Mutating a nanobody against a SpaA isopeptide-forming pilin-related protein

The target is a SpaA isopeptide-forming pilin-related protein from Prolixibacteraceae.

Target sequence: MKRFNLIAVLTLVLSIWSCTDEEYVKPAPQLQIAVISKYLTPIDGANVTLYNTENDLLMKTDPISTLQTDQAGQALFENLEEQRYFFYVEKDGLDNTSDVAATKNAIETGQRFEVVVKIATPIEY

Starting nanobody, numbered sequentially along the chain: EVQLVESGGGLVQAGESLRLSCAASGSTSGIFIMGWYRQPPGKQREGVAAIYSSGIKVYAESVKGRFAISKANAKNTVYLQMNSLRPEDTAVYYCKVYSYRGDYWGQGTQVTVSS

Predicted complex (target, then binder):
Amino acid sequence: MKRFNLIAVLTLVLSIWSCTDEEYVKPAPQLQIAVISKYLTPIDGANVTLYNTENDLLMKTDPISTLQTDQAGQALFENLEEQRYFFYVEKDGLDNTSDVAATKNAIETGQRFEVVVKIATPIEY
Amino acid sequence: EVQLVESGGGLVQAGESLRLSCAASGSTSGIFIMGWYRQPPGKQREGVAAIYSSGIKVYAESVKGRFAISKANAKNTVYLQMNSLRPEDTAVYYCKVYSYRGDYWGQGTQVTVSS
């Protein structure tokens, strides 16, 4: 058997991963949401729900997942895709309708993107 | 368990700068946020700036572009550089740290900005 045929198969596997298993595999994108009050205090136990699109966020349909913030006010979403993400954050009747609700750009493989989100009294529309 | 010592306050004229320092001592492991609060005369205390252990910085809207928070991890010290000071920045400034063992306040330092 031509062992260079085996090399061609390994090359195909490498192209699927964009990096070799032997050299380096960048981790999937991560998004860390840090939740604070309007007084700049960390919010423990806030619910953070991710969505793929702005419309899904607005309609509250097809959520990716929900995490609660820890004592430092942080929630970490792992194994994400290279895209923008949209999020709803709420605790005790407060939410992020008056602050940031999306990543500015698509997040990237090999990066942990961090966003600080303030929650306050919901904005009436 | 954590002691906080603020310094750098004083009397300055509008447009001048001050740098506040807050040194943390004691059981400083587990601090995840260090920040500054202020209480203007006759008003409620308000947040000014905070820095996460990750290095992420947050500011009150009224001070963005004028104030800069930073930290020296080896000294467990947080700094507040206050530029282009205005009379409305007059307040007692408090250092605060957030720790997994609890929150701690400094005793405060007076900043007075005259017109």

All structures and outcomes described here are computed predictions, and none has been measured in an experiment.

1. F32Y in the binder's CDR1 and Y100H in its CDR3 give a variant that ranks lower than the starting design, which remains the reference. F32 lies against target Q71 and A72, whereas Y32 keeps only A72. Y100 also rests on target Q71, which the smaller H100 merely grazes. Both mutations reduce contact with the same loop glutamine, a plausible cause of the decline, although their shares cannot be separated.

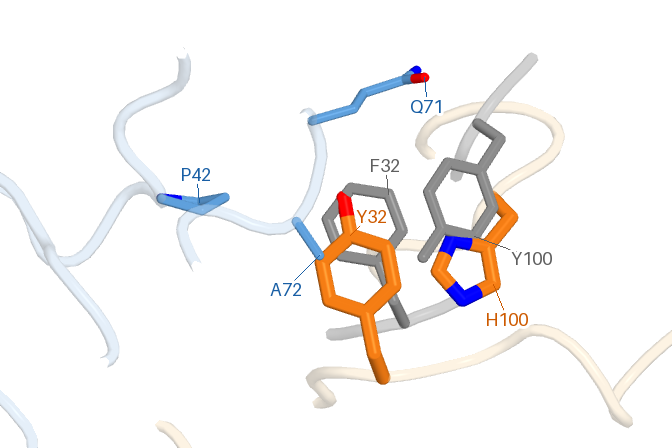
F32Y and Y100H are shown with target P42, Q71 and A72, with old side chains in gray, new ones in orange and target residues in blue. These views use one predicted model apiece and draw its polar contacts as dashes; the discussion ignores those that don't recur across predictions.

2. With I56Y in CDR2 and S99E in CDR3, the variant comes out far behind in the prediction. In the reference, I56 touches target E114 on a strand, and the backbone of S99 hydrogen-bonds to target Q71. The variant cannot be placed reliably, so its contacts are unknown. Either a bulky ring near the glutamate or a new negative charge in CDR3 could be responsible.

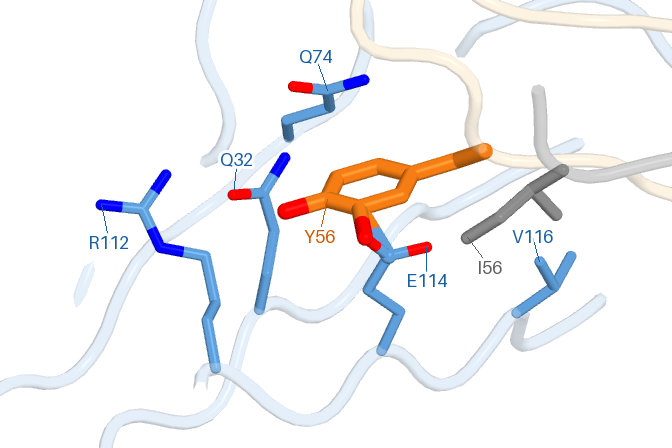
I56Y is shown with target Q32, Q74, R112, E114 and V116.

3. The pair F32L and Y100L ranks far lower than the reference. The original rings both meet target Q71, and F32 also meets A72. Leucine is still hydrophobic, but it presents a branched shape in place of a flat face. Shape may therefore matter at one or both positions, though no dependable model of the new complex emerges to confirm it.

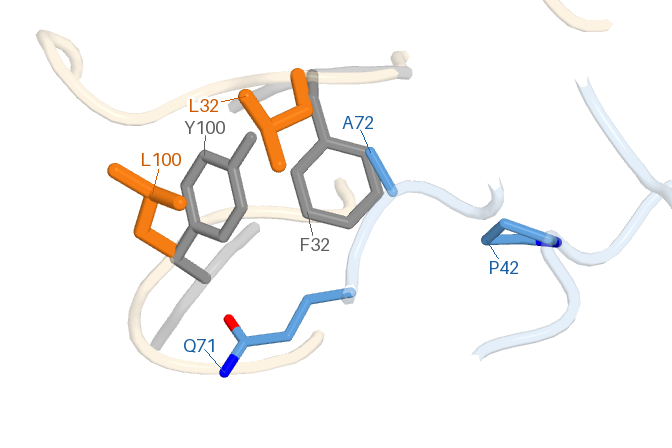
F32L and Y100L appear with target P42, Q71 and A72.

4. Combining F32S with V58K in CDR2 puts the variant far behind. V58 ordinarily sits against a hydrophobic patch formed by target I36, L40 and V116. Lysine would bring a charge to that patch, while serine removes the ring that meets target Q71 and A72. Both are reasonable suspects, but the variant's position on the target is too uncertain to show what happens.

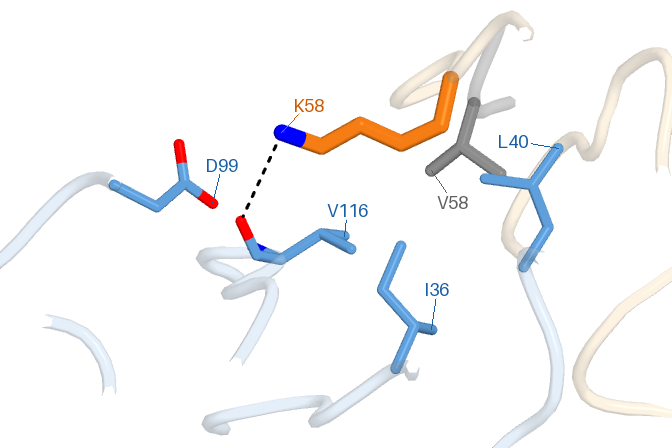
V58K is drawn with target I36, L40, D99 and V116.

5. The variant carrying I56R and Y100S ranks much lower. Replacing the isoleucine beside target E114 with arginine might be expected to create a salt bridge, yet the prediction settles on no reliable arrangement. Serine, meanwhile, lacks the ring that Y100 lays against target Q71. An opposite charge near the glutamate is not enough to make this pair favorable.

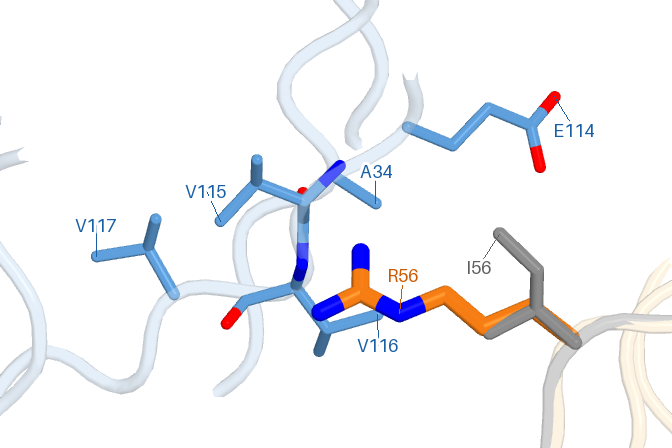
I56R is shown with target A34, E114 and V116, with the variant laid onto the reference's pose.

6. F32W together with Y98I in CDR3 comes out far behind, and the starting design is still the reference. Y98 lies along the target loop residues T41 and P42, and F32 along Q71 and A72. No trustworthy contacts are available for the replacements. Tryptophan may be too large for its site, or isoleucine may cover the proline less well than a ring does.

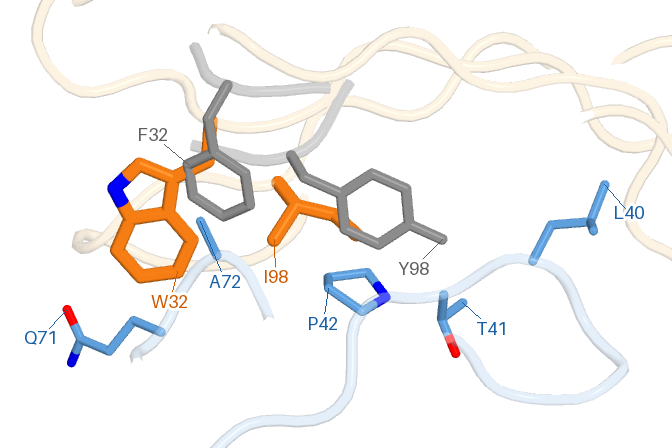
F32W and Y98I are shown with target L40, T41, P42, Q71 and A72.

7. With Y52F in CDR2 and Y98F in CDR3, the variant ranks higher and becomes the reference. Each mutation removes a hydroxyl and keeps the ring. Y52 touches target A34, while F52 also reaches I36 and V116 on the hydrophobic strand surface. F98 retains the contacts with target T41 and P42. The broader packing of F52 is the visible change, but a less polar ring at binder position 98 could matter as much.

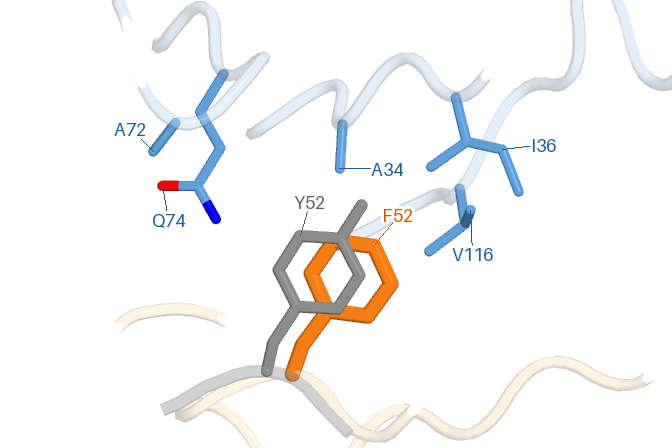
Y52F appears with target A34, I36, A72, Q74 and V116.

8. I33V in CDR1 and S54G in CDR2 leave the ranking about level, and neither is carried forward. Valine, though shorter than isoleucine, still reaches target P42. Glycine gives up the hydrogen bond from S54 to target E114 and makes no consistent contact in its place. That bond seems dispensable in this setting, unless the valine offsets its loss.

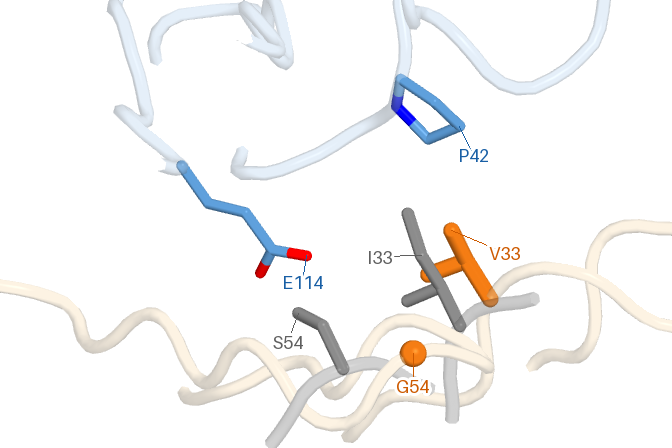
I33V and S54G are drawn with target P42 and E114.

9. Y59E in CDR2, paired with the reversion F98Y, comes out behind in the prediction. Y59 only brushes target L40, and E59 brushes L40 and K118 without forming a salt bridge. Either ring at binder position 98 lies against target T41 and P42. The contacts do not explain the decline, although this result and variant 7 are both consistent with a preference for F98.

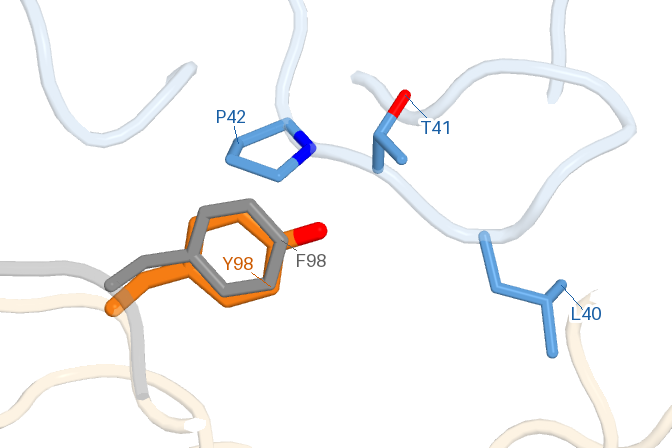
F98Y is shown with target L40, T41 and P42.

10. Introducing F32L and S99E makes the variant rank far lower. In the present reference, F32 spans target P42, Q71 and A72, while S99 has only glancing contact with Q71. The new complex is too uncertain to interpret. Each mutation has already appeared in a large setback with a different partner, so suspicion falls on both and neither is isolated.

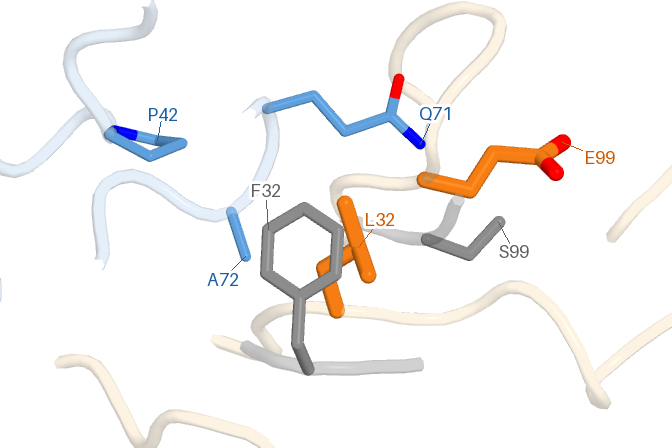
F32L and S99E appear with target P42, Q71 and A72.

11. The variant with I33M and I56T comes out ahead, and both mutations pass into the reference. M33 rests on target P42, as isoleucine does. T56 preserves the contact with target V116 and turns simple packing against E114 into a hydrogen bond. Threonine plausibly suits this boundary because it offers a methyl group to the valine and a hydroxyl to the glutamate. The binder's framework residue Y37 also gains packing against target L40, so the improvement may have several sources.

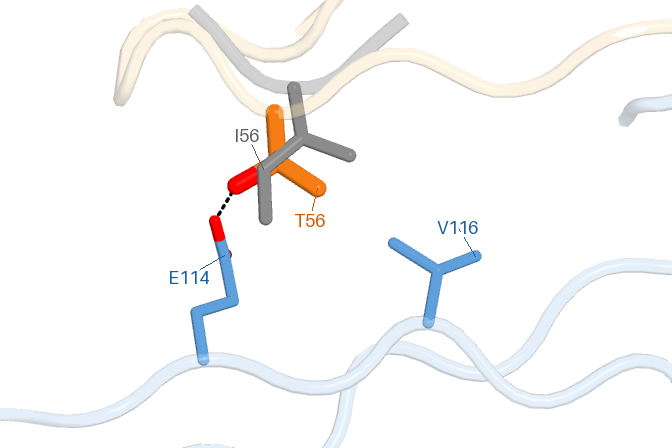
I56T is drawn with target E114 and V116.

12. V58Y and Y100L together rank about the same as the reference, which is retained. Y58 keeps valine's contacts with target I36 and V116, adds L40 and hydrogen-bonds to target D99. L100 preserves the backbone hydrogen bond to target Q71 but loses the ring's packing against Q71 and A72. A gain and a loss may cancel, or both may be minor. Since leucine is tolerated here, F32L becomes the likelier cause of the drop in variant 3.

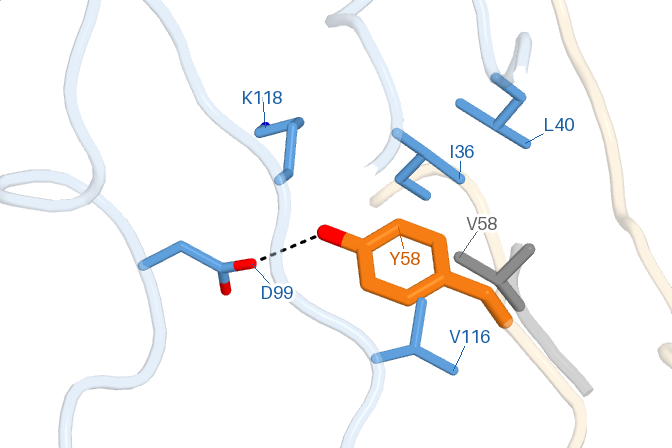
V58Y is shown with target I36, L40, D99, V116 and K118.

13. Pairing F32L with T56S leaves the variant far behind in the prediction. F32 bridges target P42 and A72, which belong to different loops, whereas L32 reaches only A72. S56 still hydrogen-bonds to target E114 but, lacking the methyl group, loses V116. Binder V58 picks up target L40 without rescuing the result. Lost nonpolar packing at one or both mutated sites is a likely explanation, and every variant containing F32L so far has fallen steeply.

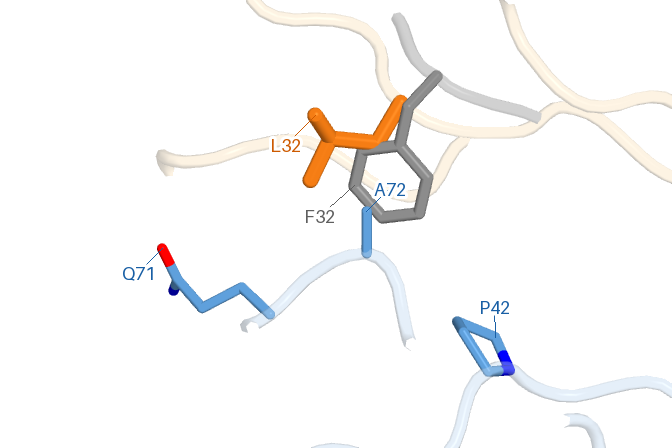
F32L appears with target P42, Q71 and A72.

14. F32R and F52M produce a variant that ranks far lower. R32 keeps target A72, forms a salt bridge with D70 and hydrogen-bonds to Q74, but it lets go of P42. M52 touches target V116 and loses the contact that F52 makes with A34. Binder Y100 also loses its backbone hydrogen bond and its packing with target Q71. The new polar interactions apparently cannot make up for the two rings and the disturbance to CDR3.

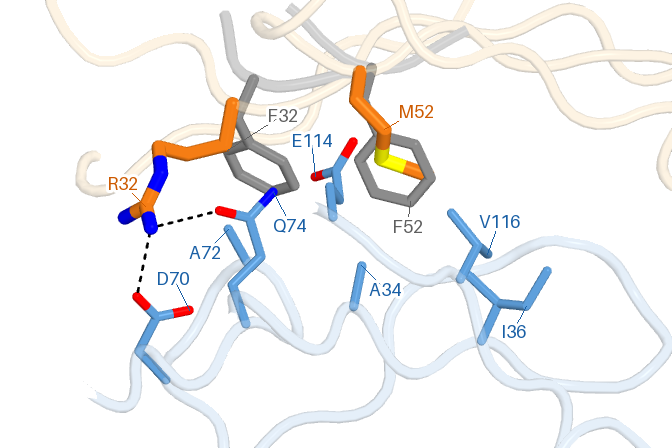
F52M and F32R are drawn with target A34, D70, A72, Q74 and V116.

15. With F32H and Y100F, the prediction is roughly a tie, so the reference stands. H32 bridges target P42 and A72 as phenylalanine does. F100 reproduces tyrosine's packing against target Q71 and A72, along with the backbone hydrogen bond to Q71. This suggests that binder position 32 accepts a more polar ring of modest size, and that the hydroxyl of Y100 adds little.

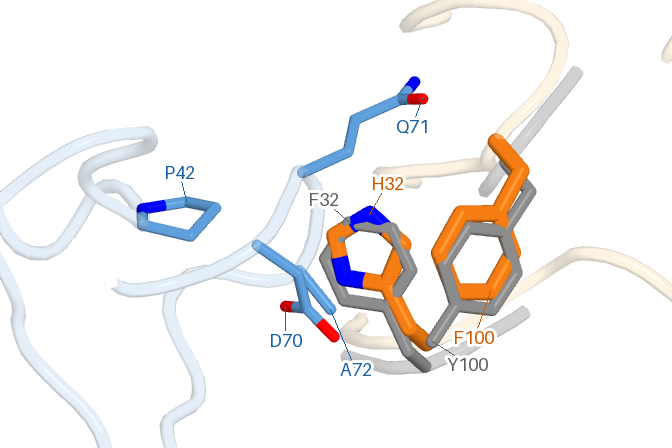
Y100F and F32H are shown with target P42, D70, Q71 and A72.

16. The combination of T56H and Y100T ranks lower. H56 lies against target E114 and V116 but lacks threonine's hydrogen bond to the glutamate. T100 keeps the backbone bond to target Q71, which does not require a ring, and loses the packing against Q71 and A72. Binder V58 gains contact with target L40, but the losses at one or both mutated sites seem to outweigh it.

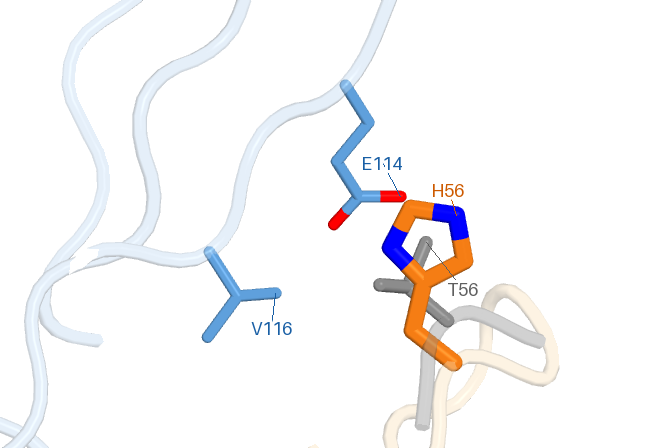
T56H appears with target E114 and V116.

17. F32Y with the reversion F52Y comes out ahead and becomes the reference. Y32 gives up target P42, keeps A72 and hydrogen-bonds to the backbone of Q71. Y52 keeps target A34, exchanges V116 for I36 and Q74, and hydrogen-bonds to the backbone of A72. Binder V58 also gains target L40. The two tyrosines thus engage adjacent backbone positions in one loop, which may explain the gain. Because F32Y is part of a decline in variant 1, and Y52F part of an improvement in variant 7, the value of each hydroxyl may depend on the residues around it.

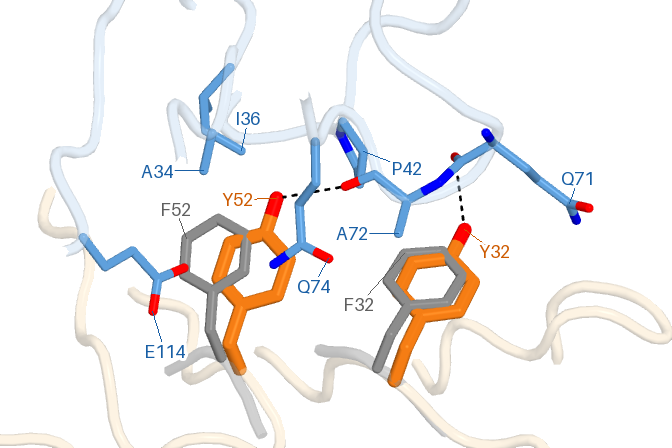
F52Y and F32Y are drawn with target A34, I36, P42, Q71, A72 and Q74.

Variant 17 is the best design overall. It ranks far higher than the start, and its interface is predicted with confidence. It carries F32Y, I33M, I56T and Y98F, with position 52 back at its original tyrosine.

Final nanobody: EVQLVESGGGLVQAGESLRLSCAASGSTSGIYMMGWYRQPPGKQREGVAAIYSSGTKVYAESVKGRFAISKANAKNTVYLQMNSLRPEDTAVYYCKVFSYRGDYWGQGTQVTVSS

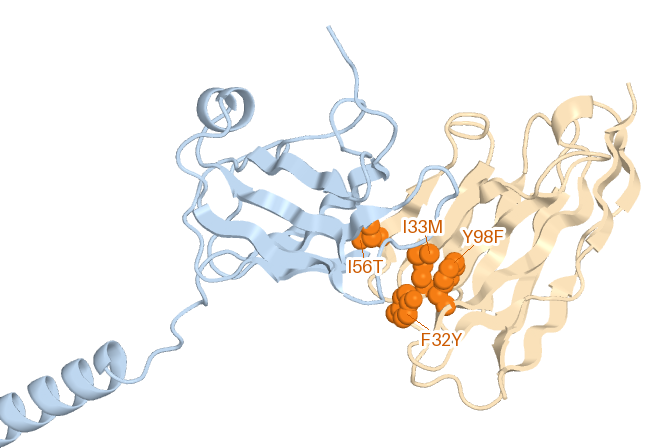
The whole final complex is shown with the target in pale blue, the binder in pale orange and the side chains that differ from the start as orange spheres.

The predictions favor a binder that surrounds the target's Q71 and A72 loop with aromatic rings. At binder position 32 they favor a single ring, whether phenylalanine, histidine or tyrosine, and the best result pairs Y32 with Y52 so that both bond to the loop's backbone. Tyrosine or phenylalanine at binder position 100 covers the same loop, while the backbone of S99 bonds to target Q71.

Along the target loop from L40 to P42, the favored binder residues are M33 and F98 for nonpolar packing, with framework Y37 bonding to the backbone of L40. On the strands, binder Y52 covers target A34 and I36, and an uncharged, largely hydrophobic residue at position 58 covers I36 and V116. Beside target E114, the predictions favor the small, hydrogen-bonding T56, while the bond from binder S54 appears less important. The backbone of binder Y59 adds a bond to target K118.

The predictions argue most consistently against leucine at binder position 32. Large setbacks also accompany serine, arginine or tryptophan there, methionine at 52, tyrosine, arginine or serine at 56, lysine at 58, isoleucine at 98 and glutamate at 99. Every variant changes two residues at once, so these preferences are inferences from pairs. Taken together, they favor hydrogen bonds added to side chains that already fit over new charges introduced at the expense of packing.